Q: What is the target, and what is the starting design?

A: The target is a thioredoxin domain-containing protein from a Candidatus Rokubacteria bacterium, possibly just one domain of it. The binder is an 82-residue minibinder. Every structure and binding effect described here is computed, not measured.

Target: MPGSGGRRPCLGVRQLGAPTAPSARRRAWLSTLSLLLLCACLSRAATAHELKAAPAPRDLGISPAPRLPVIKRAPDFTLRDTADRPVHLSALRGRAVLLSFIYTQCSVACPLVTQRMVRLHDRLVRAGLRRTAVFLTVSVDPERDSARVLERYAAHFGGPRAGWKFLRDEPDRVRRVLEVYDEWTRPQPDGGIDHPARIYLIDPRGDIREIYSLSFFDERQAFVDIRALAREFP

Starting binder: MKKEKRFVFVSFLNPEIPDIPGLRKKEVESEEDLEEYLKKISEKIGKEVKLEDFKEVYRGSEDDFVLKSEKYKILLFIYPED

Structure prediction before any mutation:
């Protein structure tokens, strides 16, 4: 029984040169890429079950007037930047702090958060609000993430950027910070590290006002939140 | 949100790849623009990187998604203009 050849042609619809229809272009982009991905999946892939990773799609709901209740006092710490200078969280009073936790060998989730923080940083610069916030990115993997490795990671995202520091320290010191933030880590057989990777918005008084999950970090909402804190703390 | 163009932003998971100033982020309007961008990336890093080497690994919306090449350990972030 020959298959009746119910294959869809691989020639997807291309909307070349559509002069003014952004929606058509968006569909052409998505349709073409979807067809490529679909063909790859249908050939043999069969479903690999992987994916615990796919974050939920972002349907847009920006809260223009966020509440930002005080959750708790941010636990203090001191860690070192890539120039081996101490950074004290309590010395940053007077500015909001966006605190994140990553490791450089993370294949998708950490680069995604880092790129969204680049977009947030650029929004803050354009709005004249860059000096109202400091970004701290802590490596949870100090044994592999040397200062040089972190500098190269930052450079791959167009760094260094003013007001954004990448932090590491001796493993015991990092572990103590992770403990007080309840940022557990679990090494994986493939060399990855499983961790909650929450992102903390700390206000100029040192209180946590929002905790973003890695999967749902939206730089547009974070910009609104930082702007609201800047208005609360002129 | 008025969007006629998207950005592509490239990130390398391989720390040995040097910085590529001027090519980190580009405006693109079509698949052909993205293919042309990948040609420029290919010239800078000395590897033939093609769009078919990428698979979607994250989607936040119709216009905001991430493609990954496992072969070259490259991420492409595609997102709309603000």
């Amino acid at each position: 029984m020959p298959g009746s050849g119910g294959r869809r042609p691989c020639l997807g619809v291309r909307q070349l040169g559509a002069p003014t229809a952004p929606s058509a272009r968006r569909r052409a982009w998505l349709s073409t890429l979807s067809l490529l991905l679909l063909c790859a999946c249908l050939s043999r892939a069969a479903t690999a079950h992987e994916l615990k990773a796919a974050p939920a799609p972002r349907d847009l709901g920006i809260s223009p007037a966020p509440r930002l209740p005080v959750i708790k006092r941010a636990p203090d710490f001191t860690l070192r930047d890539t120039a081996d200078r101490p950074v004290h969280l309590s010395a940053l009073r007077g500015r909001a702090v966006l605190l994140s936790f990553i490791y450089t060998q993370c294949s998708v989730a950490c680069p995604l958060v880092t790129q969204r923080m680049v977009r947030l940083h650029d929004r803050l610069v354009r709005a004249g609000l860059r000096r109202t916030a400091v970004f701290l990115t802590v490596s949870v993997d100090p044994e592999r993430d040397s200062a040089r490795v972190l500098e190269r990671y930052a450079a791959h995202f167009g760094g260094p950027r003013a007001g954004w520091k990448f932090l590491r320290d001796e493993p015991d010191r990092v572990r103590r910070v992770l403990e007080v933030y309840d940022e557990w880590t679990r090494p994986q057989p493939d060399g990855g590290i499983d961790h909650p990777a929450r992102i903390y918005l700390i206000d100029p008084r040192g209180d946590i006002r929002e905790i973003y999950s890695l999967s749902f970090f939206d730089e547009r909402q974070a910009f609104v939140d930082i702007r609201a804190l800047a208005r609360e703390f002129p | 949100m008025k969007k006629e163009k998207r950005f592509v932003f490239v990130s390398f998971l391989n720390p040995e790849i040097p910085d590529i100033p001027g090519l980190r982020k580009k405006e693109v309007e079509s698949e052909e623009d993205l293919e042309e961008y990948l040609k420029k990336i290919s010239e800078k890093i000395g590897k033939e990187v093609k769009l078919e080497d990428f698979k979607e690994v994250y989607r936040g919306s119709e216009d905001d998604f991430v493609l990954k090449s496992e072969k070259y350990k490259i991420l492409l972030f595609i997102y709309p203009e603000d």

Q: How does the binder sit?

A: Its sheet lies against the target's helices. Binder F9, Y58, L75 and F77 cover a patch formed by target P111, L112, Q115 and F157. Binder F12, P15 and I17 make backbone hydrogen bonds with target R152 or H156, while binder D64 and D82 form salt bridges with target arginines.

Q: The first candidate is E29->F/F65->V/Y79->W. Binder Y79 rests on target R119, and the other two have no steady partner. What happens?

A: It is predicted to bind far more weakly, with no reliable pose. Tryptophan may be too bulky beside target R119, but the three mutations cannot be separated.

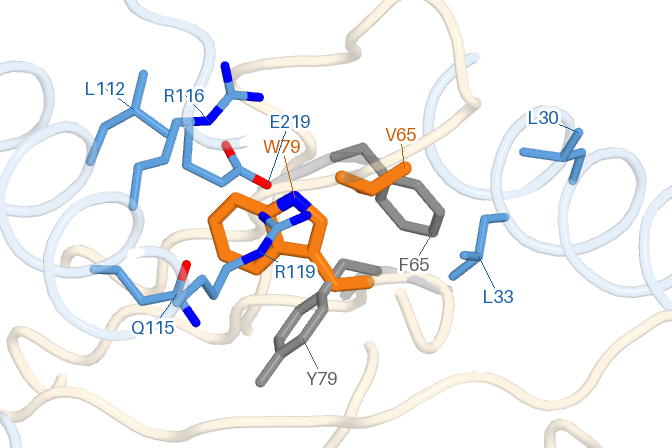
Y79->W and F65->V are overlaid on the earlier pose near target L30, L33 and R119, with old side chains gray, new ones orange and target residues blue. Each close-up shows one of several predicted models, with close polar atoms joined by dashes; the description keeps to bonds found in a majority of the models.

Q: What about F9->M/P15->F/I78->F? Binder F9 lies against target Q115 and F157, P15's backbone bonds to target R152, and I78 has no lasting contact.

A: The modelled interaction gets much weaker, and the binder finds no convincing placement. Losing the ring at position 9 or the proline's restraint on the loop could be responsible.

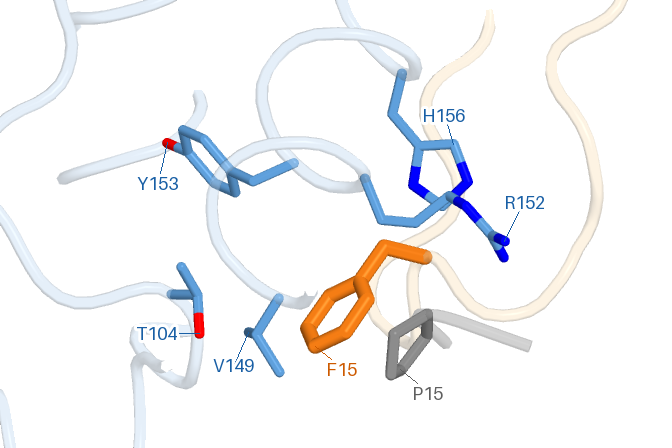
P15->F is overlaid on the earlier pose beside target V149, R152 and H156.

Q: And E56->D, shortening a binder glutamate with no steady partner?

A: Predicted binding is essentially unchanged, so the starting design remains the running best. The pose shifts, and the aspartate only grazes target L37, probably too lightly to matter.

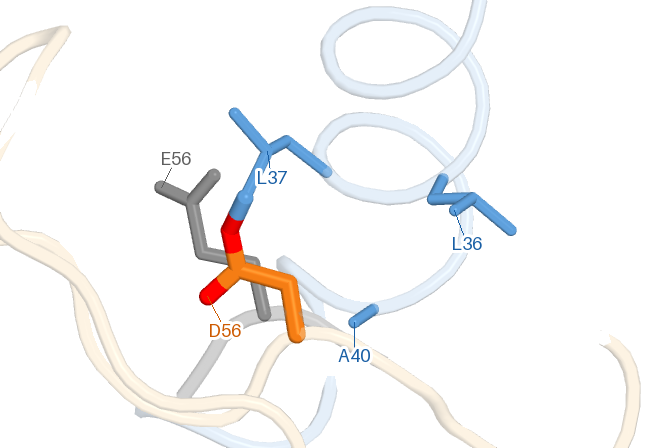
E56->D is shown with target L36, L37 and A40.

Q: Binder S61 just brushes target R58. What does S61->G do?

A: The modelled interaction gets stronger, making this the running best. The glycine skims target A56, R58 and D59. In the shifted pose, binder D19 meets target A155, binder R24 meets target G158, and binder D64 no longer sits near the like-charged target E219. Glycine's small size and flexibility may let the binder settle more comfortably.

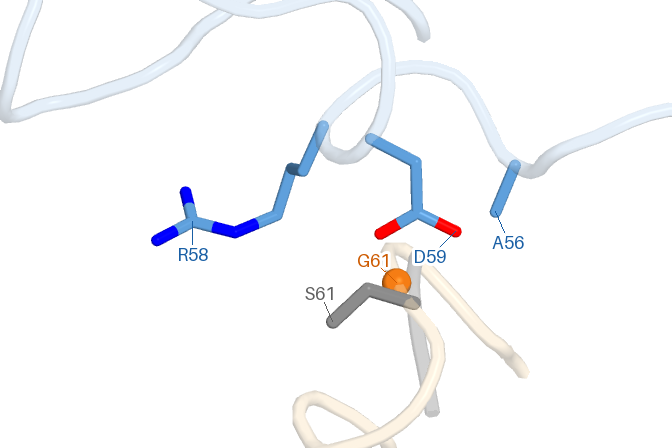
S61->G is shown with target A56, R58 and D59.

Q: Next is F12->K/F54->I/Y58->F. Binder F12 packs against and backbone-bonds to target H156, Y58 leans on target L112, and F54 has no regular contact.

A: Predicted binding weakens sharply, leaving no dependable pose. Lysine removes the ring against the histidine and phenylalanine removes a hydroxyl, though no single cause is established.

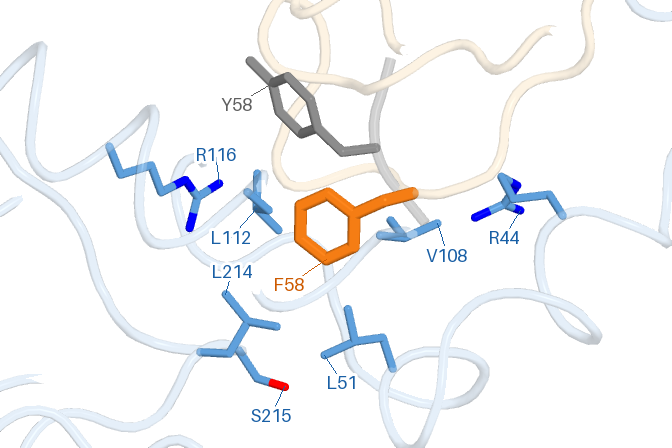
Y58->F is shown with target V108, L112 and R116.

Q: Does V28->I matter, at a binder loop position with no steady target contact?

A: It makes no real difference to the modelled interaction and is not kept. The pose moves, but isoleucine finds no partner either.

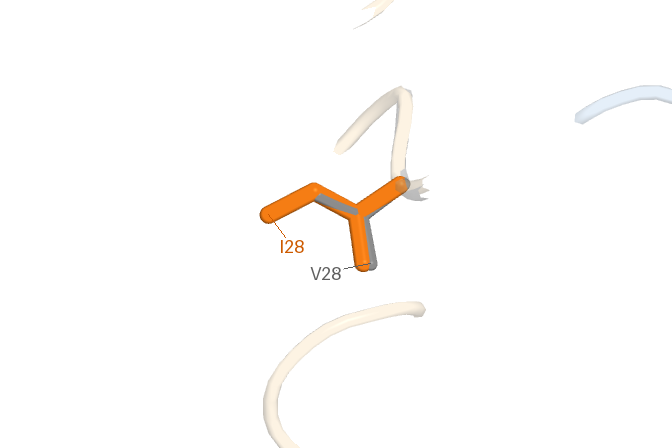
V28->I is shown with no target residue close enough to draw.

Q: How does V10->F/L13->Q fare? Binder V10 grazes target H156, and L13 sits against target S107.

A: This candidate is predicted to bind more tightly and becomes the running best. Binder F10 still only grazes the histidine, but Q13 hydrogen-bonds to the backbone of target C106 and S107. As the pose adjusts, binder S11 bonds to target H156's backbone, D19 packs against that histidine, and Y58 bonds to target R116. An amide plausibly suits exposed backbone better than leucine does, although F10 may contribute too.

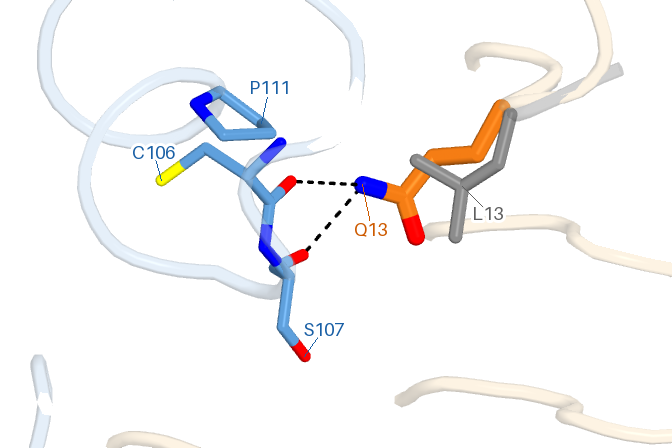
L13->Q is shown with target C106, S107 and P111.

Q: What comes of F65->R/E81->L? Binder F65 has no steady partner, and E81 now forms a salt bridge with target R126.

A: The modelled interaction gets far weaker, with no trustworthy pose. Leucine cannot make that bridge, and the added arginine may be unwelcome near an arginine-rich surface.

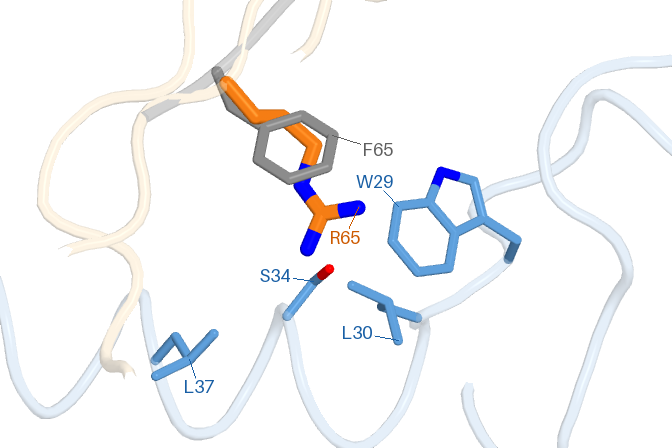
F65->R is overlaid on the earlier pose near target W29, L30 and L37.

Q: And F9->N/E81->A? Binder F9 packs against target Q115, V118 and F157, while E81 pairs with target R126.

A: The candidate is predicted to bind much more weakly. The asparagine hardly reaches target Q115, the alanine has no partner, and binder S11 loses its hydrogen bond. Both the lost nonpolar packing and the lost charge pair are plausible causes.

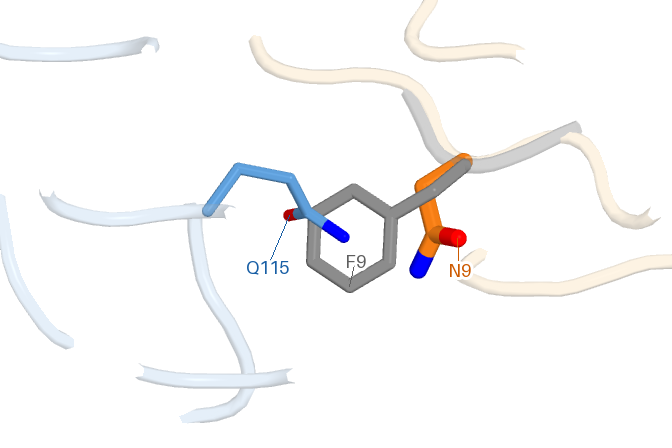
F9->N is shown with target Q115.

Q: What about S11->Y/V28->M/F65->V? Binder S11 bonds to target H156's backbone and touches target F157. The other two lack stable contacts.

A: Predicted binding stays about level, and the running best stands. The tyrosine packs against target P111, Y153, H156 and F157, while the other new residues remain unpartnered. However, the serine's hydrogen bond goes, binder F12 loses its hold on target H156, and binder F9 leaves target V118. The gains and losses seem to cancel.

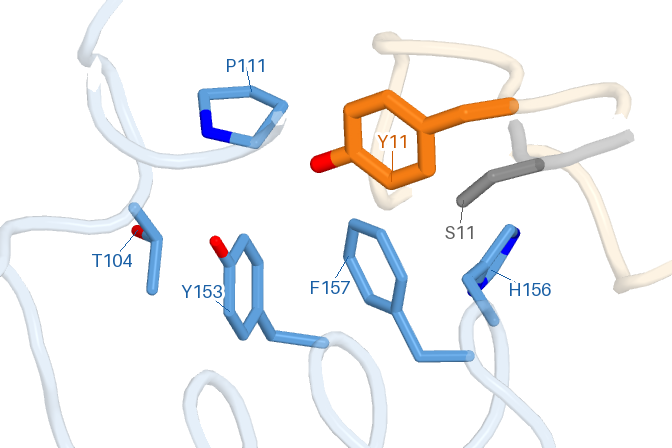
S11->Y is shown with target P111, Y153, H156 and F157.

Q: E4->R/E29->D/F54->I changes binder loop residues that have no steady target contact. What is the result?

A: The modelled interaction gets weaker. Binder R4 ends up near target R220, so repulsion may contribute. The other two still have no partner, though they could affect the binder's own shape.

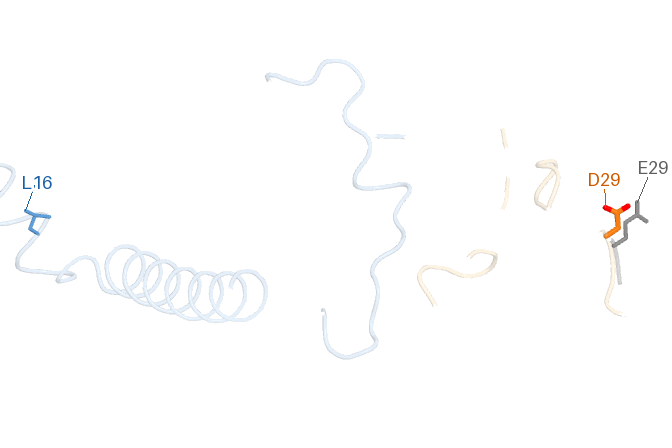
E29->D is shown with target L16.

Q: How about R6->V/S11->N/E56->Y? Binder R6 has no regular partner, S11 engages target H156 and F157, and E56 now touches target C41.

A: Binding is predicted to be far weaker. The valine makes no contact and the tyrosine lies on target L37 and C41, but the asparagine only brushes target H156. Binder P15 and I17 lose backbone bonds to target R152 and H156, and F9 slips off target V118. Disruption along this edge probably outweighs the tyrosine's added packing.

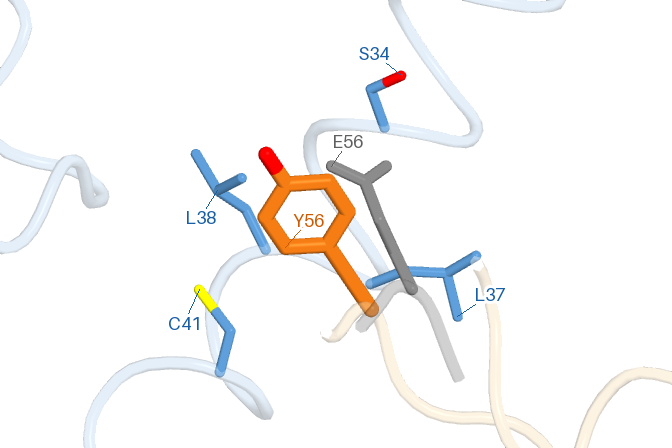
E56->Y is shown with target L37, L38 and C41.

Q: What does E4->M/V28->I/F65->Y do? None of these binder residues contacts the target steadily.

A: The modelled interaction gets stronger, and all three mutations enter the running best. The pose shifts, but none gains a lasting partner, so contacts do not explain the gain. V28->I made no difference alone earlier, which tentatively points to the other two or to the combination.

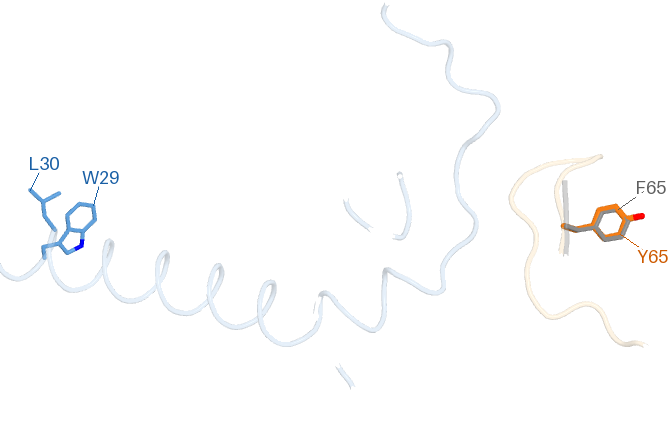
F65->Y is shown with target W29 and L30.

Q: And F9->I/E62->D? Binder F9 sits against target Q115, V118 and F157, and E62 has no steady partner.

A: This candidate is predicted to bind far more weakly. Of the ring's partners, isoleucine keeps only target Q115, and the aspartate has none. Binder S11's hydrogen bond and P15's contacts with target R152 also vanish. A shorter, branched side chain may not fill the ring's space, though two mutations are in play.

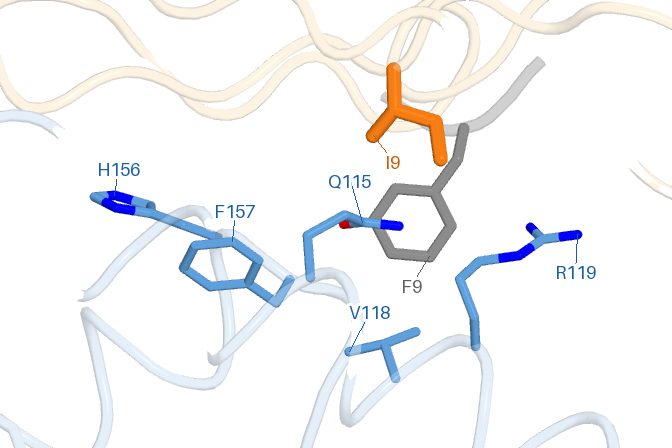
F9->I is shown with target Q115, V118 and F157.

Q: What happens with D64->W/F77->W? Binder D64 forms salt bridges with target R58 and R116, and F77 packs against target P111, Q115 and F157.

A: The modelled interaction weakens greatly, and no credible pose emerges. One tryptophan removes the charge that paired with the arginines, and the other may overfill the central patch. Either could be enough.

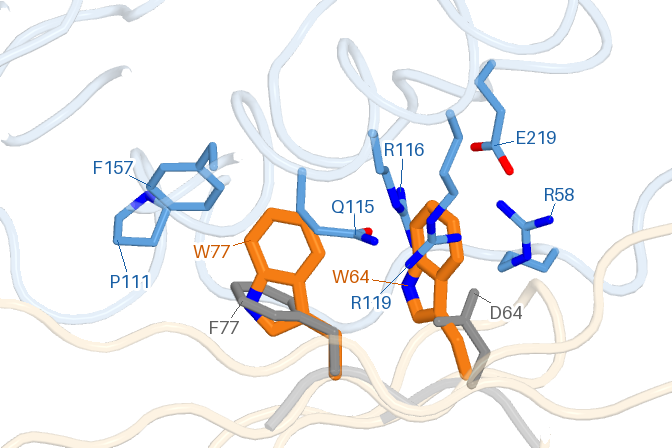
F77->W and D64->W are overlaid on the earlier pose near target R58, P111, R116 and F157.

Q: What does E62->D do alone, at that unpartnered binder loop position?

A: Predicted binding hardly changes, and the mutation is not kept. The aspartate touches target A53, while binder D64 stops packing against target R58. This points to F9->I as the main cause of the earlier pair's loss.

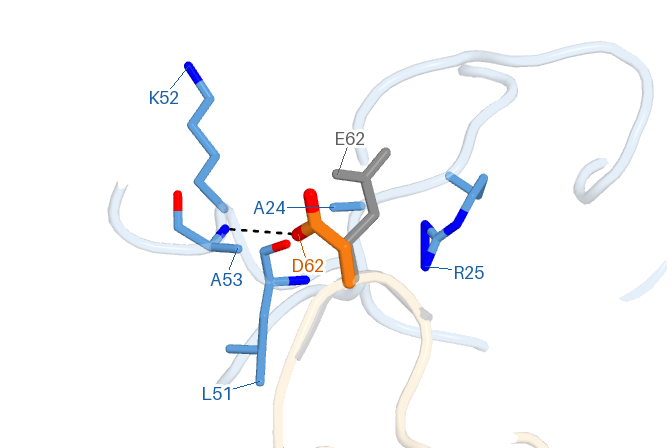
E62->D is shown with target L51, K52 and A53.

Q: Which design is best overall?

A: It carries E4->M/V10->F/L13->Q/V28->I/S61->G/F65->Y. It is predicted to bind far more tightly than the starting design, with a confidently modelled interface.

Final binder: MKKMKRFVFFSFQNPEIPDIPGLRKKEIESEEDLEEYLKKISEKIGKEVKLEDFKEVYRGGEDDYVLKSEKYKILLFIYPED

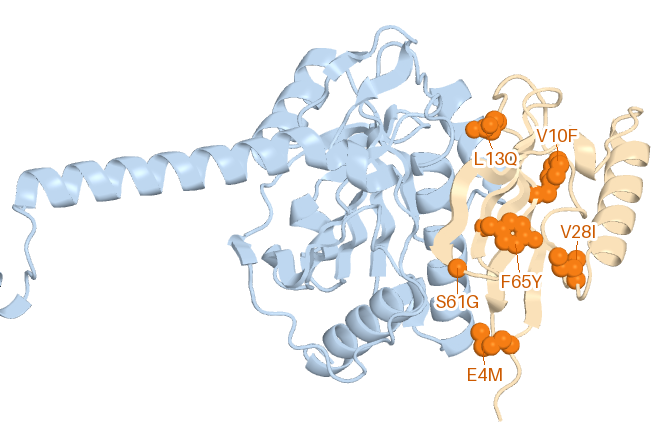
The final complex shows the target in pale blue and the binder in pale orange, with side chains that differ from the start as orange spheres.

Q: What does this target want from a binder?

A: The predictions favor a nonpolar centre, with binder F9 and F77 against target Q115 and F157, flanked by V57, Y58 and L75 on target V108, L112 and P111 respectively. Position 9 makes the clearest case for an aromatic ring, since every candidate replacing it is predicted to bind much more weakly.

Beside that centre, they favor hydrogen bonds from binder S11, F12, P15, I17 and R24 to the target's R152 to H156 stretch, a polar Q13 facing target S107's backbone, and glycine at binder position 61. Acidic residues suit the arginine-rich rim: binder E16 pairs with target R148, D64 with R58 and R116, E81 with R126, and D82 with R123.

The predictions argue against removing those acids, adding positive charge near target arginines, disturbing the hydrogen-bonded edge, or putting tryptophan at binder positions 64, 77 or 79. These warnings come from combined mutations, so each is tentative.